# Side-chain swaps in a minibinder against an N-acetyltransferase

The target is an N-acetyltransferase from Sphaerotilaceae.

Target sequence: MNPPVQHNPDQNRFECSLQGALALCQYRRRDGGVDFVHTEVPEALSGQGVAAAMVRQALEWARSEGLSVRPLCSYVASYMRRHPETQDLLERGA

Starting binder sequence: SQQQEERIERAIYELEDRNLERLVHRFKRALGPMSEETEERLYEIISRILNRFAEELRRRIAALQ

The two are predicted to dock like this:
């Protein structure tokens, strides 16, 4: 299933609006980088792959923008550990 | 204080991160082999539960102050 993911740059988040509920992946921009700070999937959408879909698109966006990533929420940190192709985005040092 | 808040947030993050992997590992063993798609859905389910737990804990700890 390919959940419909939208980027909402005005609110610094990726969203999935489905079945009358909203899932989100919130970020905060930094100079040359982005922090992924919160991932929330409401009960109605749980177990449908929406978190992975949002994070996949968020990391693709970060790559296209040349941004380094700090995964400050546990879901994104775990996702990047499980998907080695995303690890080159991790902010070096510090 | 800012330092105390940072220590609380780090403790909550470590709780979430450590338990996500532990719980997924345990249920992968209990459920047996699964597709990559099913495993990703398991991560999503467990992560949501831990996020709710962490939010409740954060609220209750804030109320102590």
């Amino acid at each position: 299933m390919n959940p419909p993911v939208q980027h909402n740059p005005d609110q610094n988040r990726f969203e999935c609006s489905l079945q009358g509920a909203l899932a989100l992946c919130q970020y905060r921009r930094r100079d040359g980088g982005v922090d992924f700070v919160h991932t929330e999937v409401p009960e109605a959408l749980s177990g449908q792959g929406v978190a992975a879909a949002m994070v996949r698109q968020a990391l693709e966006w970060a790559r296209s923008e040349g941004l380094s990533v700090r995964p400050l929420c546990s879901y994104v940190a775990s996702y990047m550990r499980r998907h080695p192709e995303t690890q080159d985005l991790l902010e070096r040092g510090a | 204080s800012q330092q105390q808040e940072e220590r609380i947030e780090r403790a909550i993050y470590e709780l979430e991160d450590r338990n996500l992997e532990r719980l997924v590992h345990r249920f992968k063993r209990a459920l047996g082999p699964m597709s990559e798609e099913t495993e990703e859905r398991l991560y999503e389910i467990i992560s949501r539960i831990l996020n709710r737990f962490a939010e409740e804990l954060r609220r209750r700890i804030a109320a102590l102050q």

All structures here are computed, so every effect on binding is a prediction rather than a measurement.

## Mutant 1: E36T

The E36T swap leaves predicted affinity about where it was. In the binder's second helix, neither Glu36 nor the threonine replacing it keeps a steady contact with the target, which probably explains the indifference. Binder Tyr13 loses touch with target Leu72 at no apparent cost. The starting design remains the current lead.

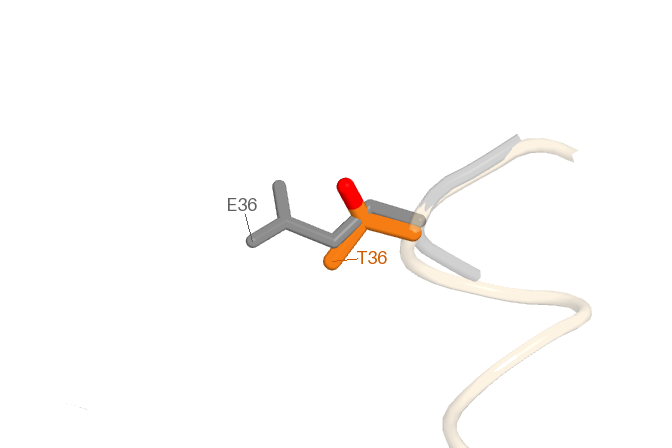
Close-up of E36T, with the old side chain gray and the new one orange; target residues, blue in close-ups, are too distant to appear here. Dashes in these pictures mark polar contacts in a single prediction; the description keeps to bonds found in a majority of the models.

## Mutant 2: Y43Q

With Y43Q, the binder is predicted to bind worse. Tyr43, in its second helix, rests against target Arg82, whereas the glutamine mutant cannot be placed reliably on the target. A flexible polar amide may suit this spot poorly, but there are no trustworthy new contacts to confirm that. The swap is dropped.

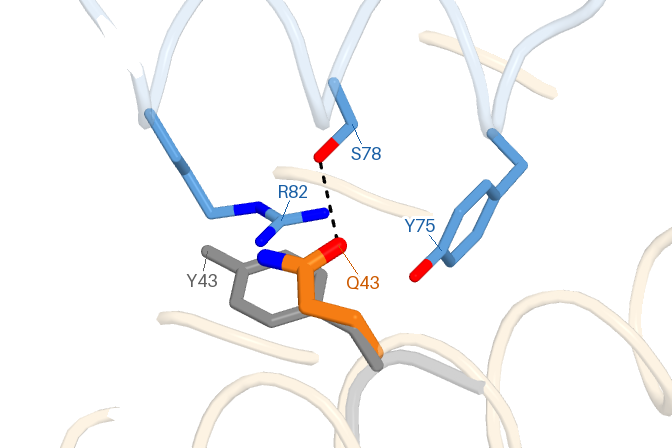
Binder swap Y43Q beside target Tyr75, Ser78 and Arg82.

## Mutant 3: Y43A

Y43A, at the same position, makes little difference to the modelled interaction. Alanine only grazes target Tyr75 and Arg82. Elsewhere, binder Leu20 settles against target Ser74 and Ser78, and binder Glu36 gains a hydrogen bond to target His83, while binder Glu21 loses its bond to Ser78. These shifts may offset the loss of the ring. The current lead keeps Tyr43.

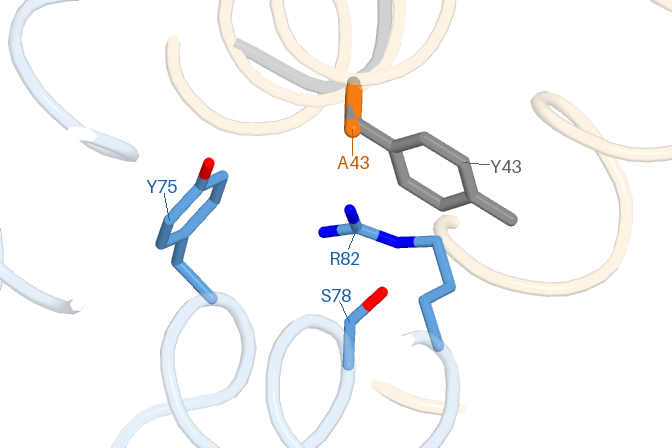
Y43A, shown with target Tyr75, Ser78 and Arg82.

## Mutant 4: D17A

Predicted affinity falls with D17A. Asp17, in the binder's first helix, forms a salt bridge with target Arg81, which an uncharged methyl group cannot do. The mutant has no dependable binding arrangement, suggesting that the charge pair helps seat the helix in this design. Asp17 stays.

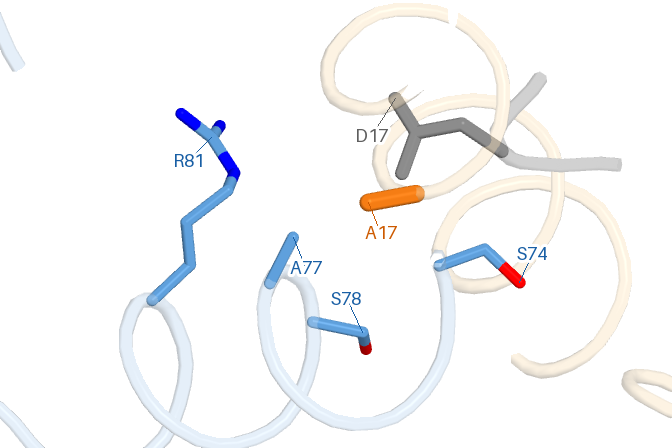
The D17A site with target Ser74, Ala77, Ser78 and Arg81.

## Mutant 5: E40D

The modelled interaction gets stronger with E40D. In the binder's second helix, Glu40 touches target Ala52, hydrogen-bonds to target Tyr75 and forms a salt bridge with target Arg82. Aspartate, one methylene shorter, gives up the Tyr75 bond but keeps the rest.

Nearby, binder Glu36 gains a hydrogen bond to target His83. On the first helix, Leu20 meets target Ser74, and Glu21 leans on target Arg81 while losing its bond to target Ser78. The shorter acid may let the helices settle a little differently without sacrificing the charge pair. This mutant becomes the current lead.

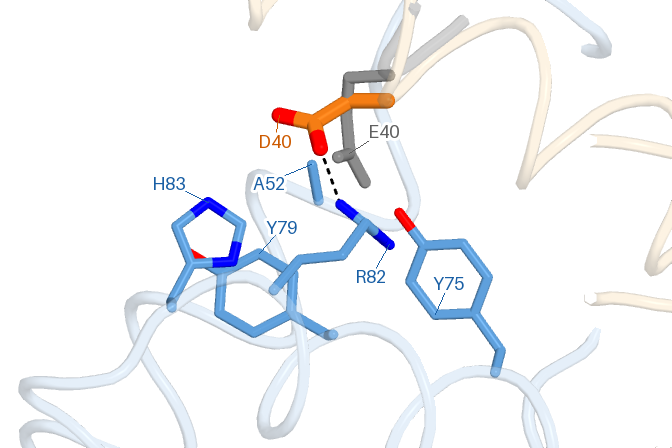
E40D among target Ala52, Tyr75, Tyr79, Arg82 and His83.

## Mutant 6: S47I

S47I is expected to hurt binding. The small Ser47 of the binder's second helix lies against target Tyr75, and with isoleucine there the binder's placement becomes uncertain. A bulky, branched side chain may not fit beside that ring, though crowding is only an inference. Serine is retained.

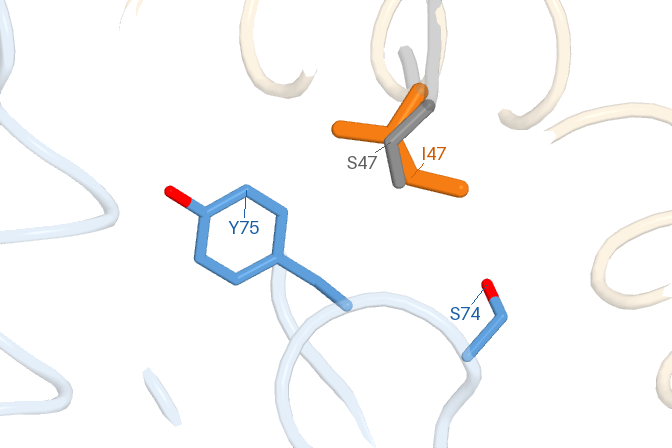
Binder swap S47I next to target Ser74 and Tyr75.

## Mutant 7: Y13N

Y13N lowers predicted affinity. From the binder's first helix, Tyr13 spreads across target Leu72, Cys73 and Ser74, where a loop runs into a helix. Asparagine makes no lasting contact, probably because it lacks the reach and broad surface of the ring. The current lead is unchanged.

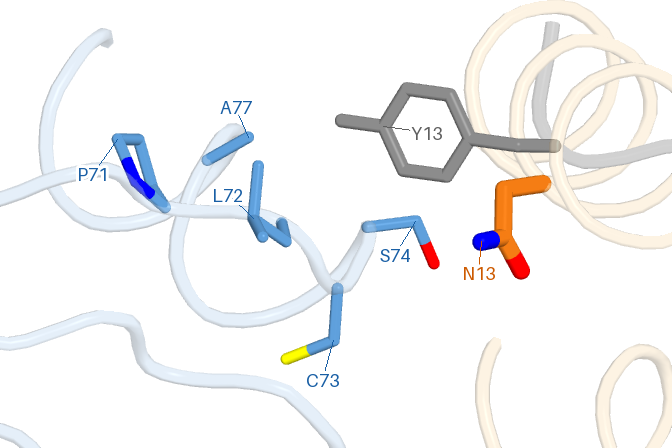
Y13N, with target Pro71, Leu72, Cys73, Ser74 and Ala77.

## Mutant 8: D40N

The D40N mutant is predicted to bind worse than the current lead. Binder Asn40 still touches target Ala52, but the salt bridge with target Arg82 becomes a hydrogen bond, and binder Arg41 loses contact with target Gln48. Since asparagine and aspartate are nearly the same shape, the comparison points to negative charge as the useful property here. Asp40 is kept.

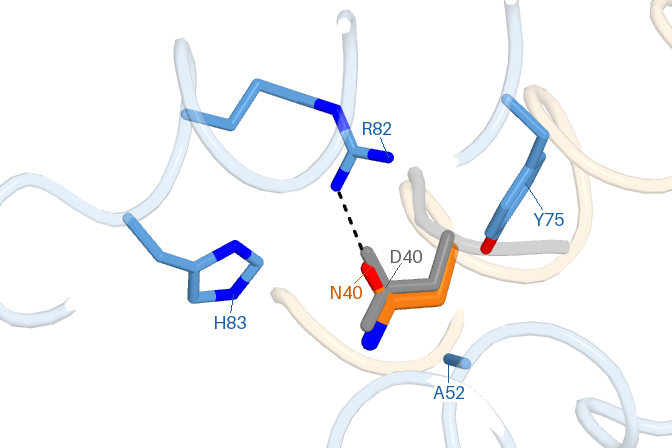
The D40N swap near target Ala52, Tyr75, Arg82 and His83.

## Mutant 9: R48H

With R48H, the modelled interaction gets weaker. Arg48, in the binder's second helix, hydrogen-bonds to the backbone of target Val41 and lies along target Pro42 and Glu43. Histidine preserves all of this and also reaches target Ser46, so the contacts do not explain the decline. The swap is not carried forward.

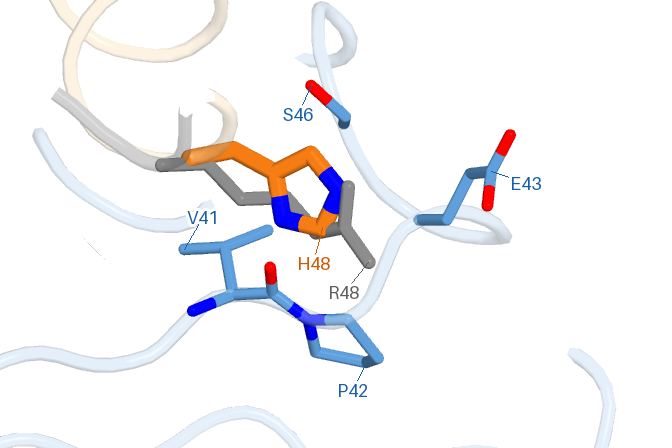
R48H alongside target Val41, Pro42, Glu43 and Ser46.

## Mutant 10: E16Q and R48V

Predicted affinity rises when E16Q and R48V are made together. Position 16, in the binder's first helix, only brushes target Ser74 as either residue. Binder Val48 gives up arginine's backbone hydrogen bond and instead nestles against target Val41 and Ser46, while binder Arg52 gains a salt bridge with target Glu43. Packing is lost between binder Glu21 and target Arg81, and between binder Ser47 and target Tyr75.

A compact nonpolar side chain may fit this patch well and leave target Glu43 free to pair with binder Arg52. Neither swap is tested alone, however, so the gain belongs to the pair. Both join E40D in the current lead.

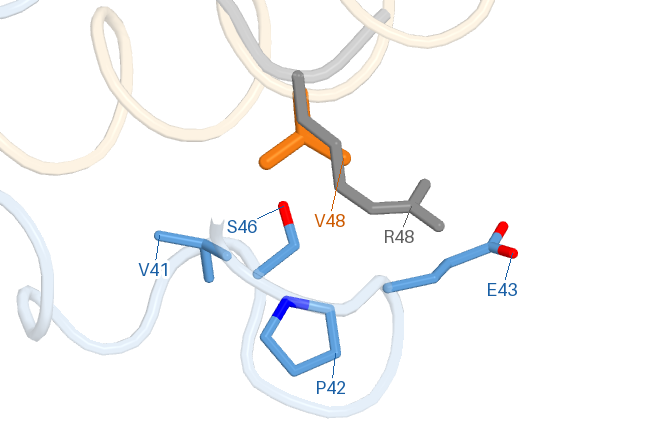
The R48V swap with target Val41, Pro42, Glu43 and Ser46.

## Mutant 11: Y13R and D17A

Combining Y13R with D17A leaves predicted binding roughly unchanged. Binder Arg13 only skims target Val37 and Leu72, in place of tyrosine's fuller contact. Binder Ala17 loses the salt bridge to target Arg81 and makes a glancing contact with target Ser74. A backbone hydrogen bond appears between binder Asp40 and target Tyr75.

D17A alone is expected to hurt the starting design, and the contacts do not fully explain why it is tolerated now. Arg13 may compensate, or the swaps already adopted may reduce reliance on the first helix. The current lead keeps Tyr13 and Asp17.

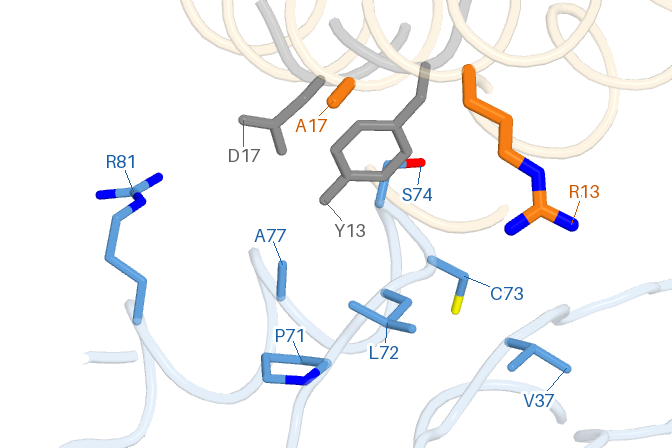
Y13R and D17A, with target residues including Val37, Leu72, Cys73, Ser74 and Arg81.

## Mutant 12: Y43I

Predicted affinity decreases with Y43I. In the current lead, Tyr43 lies against target Tyr75, Ser78 and Arg82. Isoleucine keeps Tyr75 and Arg82 but misses Ser78, while binder Glu21 regains its packing with target Arg81. A side chain that branches close to the backbone may fit awkwardly against this target helix. The swap is set aside.

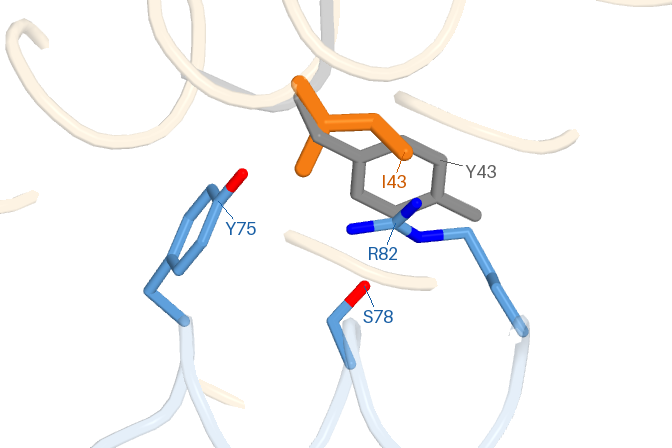
Binder swap Y43I facing target Tyr75, Ser78 and Arg82.

## Mutant 13: L20V and R52Q

Together, L20V and R52Q are expected to hurt. Shortening Leu20 to valine in the binder's first helix removes its contact with target Ser74. In the second helix, Gln52 offers target Glu43 a hydrogen bond where arginine supplies packing and a salt bridge. Binder Asn51 also loses its bond to the backbone of target Thr39, although binder Glu21 gains one to target Ser78. Lost reach, lost charge or both could be responsible, and neither swap is kept.

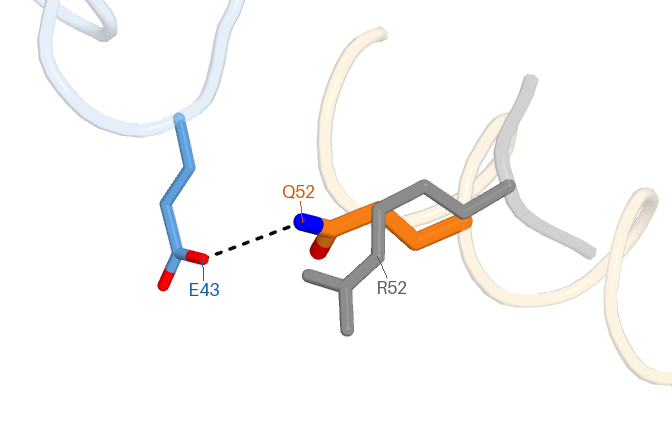
The R52Q swap opposite target Glu43.

## Mutant 14: E44K

The E44K mutant is predicted to bind far worse. Glu44, in the binder's second helix, tucks against target Val41, Gly49 and Ala51 and hydrogen-bonds to the target backbone from Gly47 through Ala51. Here a loop enters a helix, an arrangement that typically presents backbone NH groups well suited to a carboxylate.

Lysine carries the opposite charge and cannot accept those bonds. The mutant finds no reliable position on the target, consistent with the loss of a central anchor. Glu44 stays.

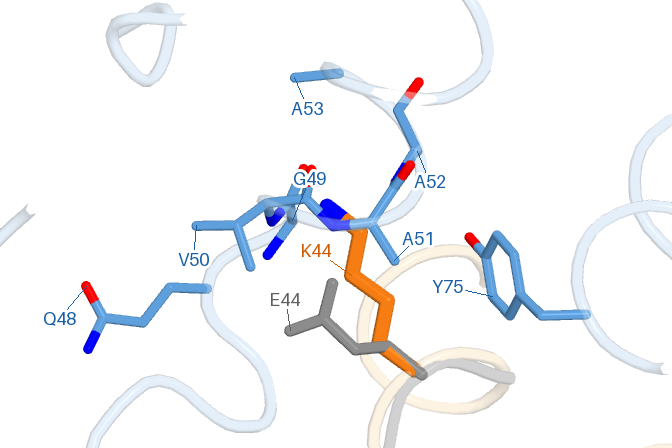
E44K laid onto the earlier design's pose, with target Gln48, Gly49, Val50, Ala51, Ala52, Ala53 and Tyr75.

## Mutant 15: D40E

Predicted affinity holds about steady with the reversal D40E. Binder Glu40 keeps the contact with target Ala52 and the salt bridge with target Arg82, and recovers its hydrogen bond to target Tyr75. Binder Glu21 bonds to target Ser78 again, while binder Leu20, Glu36 and Tyr43 lose their links to target Ser74, His83 and Ser78, respectively. These changes may cancel, and aspartate's earlier advantage appears to depend on the surrounding sequence. The current lead retains Asp40.

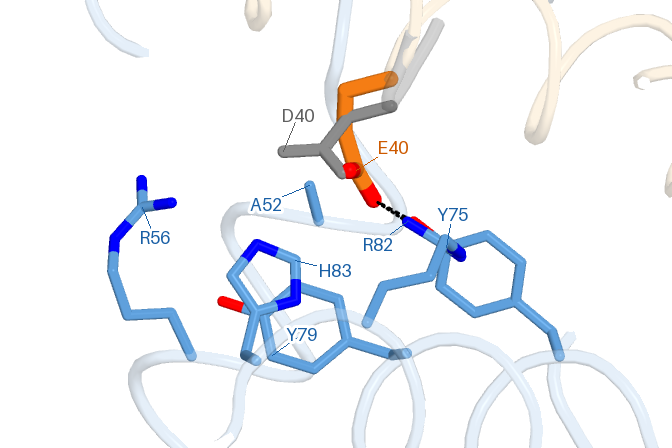
D40E among target Ala52, Arg56, Tyr75, Tyr79, Arg82 and His83.

## Mutant 16: Y43A

When Y43A is made in the current lead, the modelled interaction gets much stronger. Binder Ala43 sits against target Tyr75 and gives up tyrosine's contacts with target Ser78 and Arg82. Binder Leu20 now reaches Ser78, and binder Asp40 gains a backbone hydrogen bond with Tyr75. The improvement comes despite binder Glu36 approaching the like-charged target Glu85.

Removing the ring may let the binder settle more snugly against the target helix. The same swap is neutral in the starting design, so its benefit seems to require one or more of E16Q, E40D and R48V. It is carried forward.

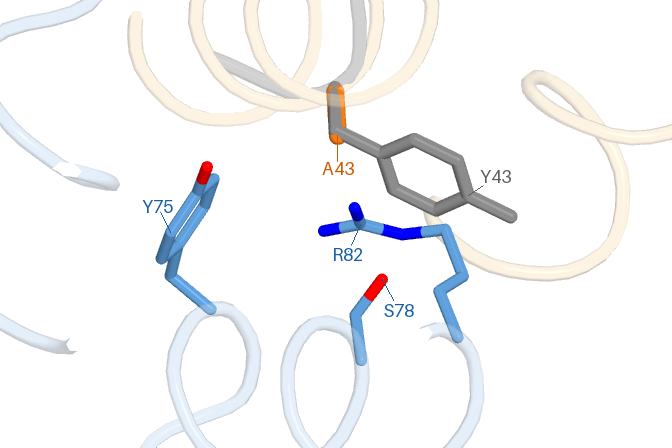
Binder swap Y43A beside target Tyr75, Ser78 and Arg82.

## The design with E16Q, E40D, Y43A and R48V

Mutant 16 is the best design overall. It is predicted to bind far better than the starting binder, and its interface is modelled with confidence.

Final binder sequence: SQQQEERIERAIYELQDRNLERLVHRFKRALGPMSEETEDRLAEIISVILNRFAEELRRRIAALQ

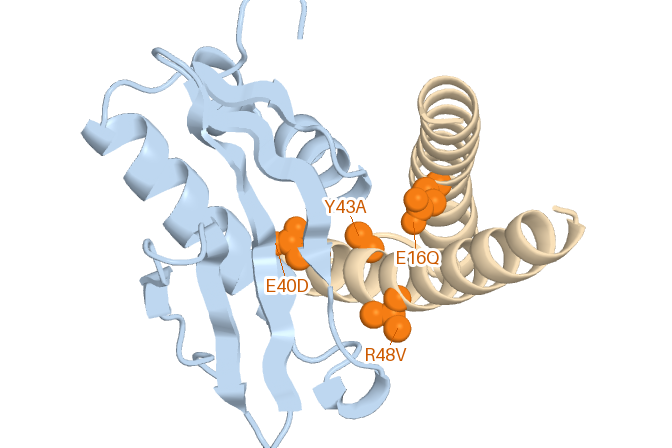
The whole final complex, with the target pale blue, the binder pale orange and the side chains that differ from the start as orange spheres.

## What this target wants from a binder

The predictions favor a second helix anchored by acidic side chains. Binder Glu44 engages the target backbone from Gly47 to Ala51, and reversing its charge is the clearest change to avoid. Binder position 40 prefers a negative charge facing target Arg82: aspartate matches or beats glutamate, while neutral asparagine does worse.

Along the same helix, the models favor small side chains against target Tyr75. Alanine is best at binder position 43 once the other swaps are present, whereas glutamine or isoleucine there, and isoleucine for Ser47, are expected to hurt. Farther along, the favored arrangement puts binder Val48 against target Val41 and Ser46 and pairs binder Arg52 with target Glu43, though the evidence for both comes from double swaps. Histidine at 48 is disfavored.

On the first helix, the predictions support Tyr13 and Leu20 for their reach to the surface around target Ser74, and the best design pairs Asp17 and Glu21 with target Arg81. Asparagine at 13 or alanine alone at 17 lowers predicted affinity, yet Y13R with D17A is tolerated in a later lead. As at position 43, a swap is worth judging again after the rest of the interface changes.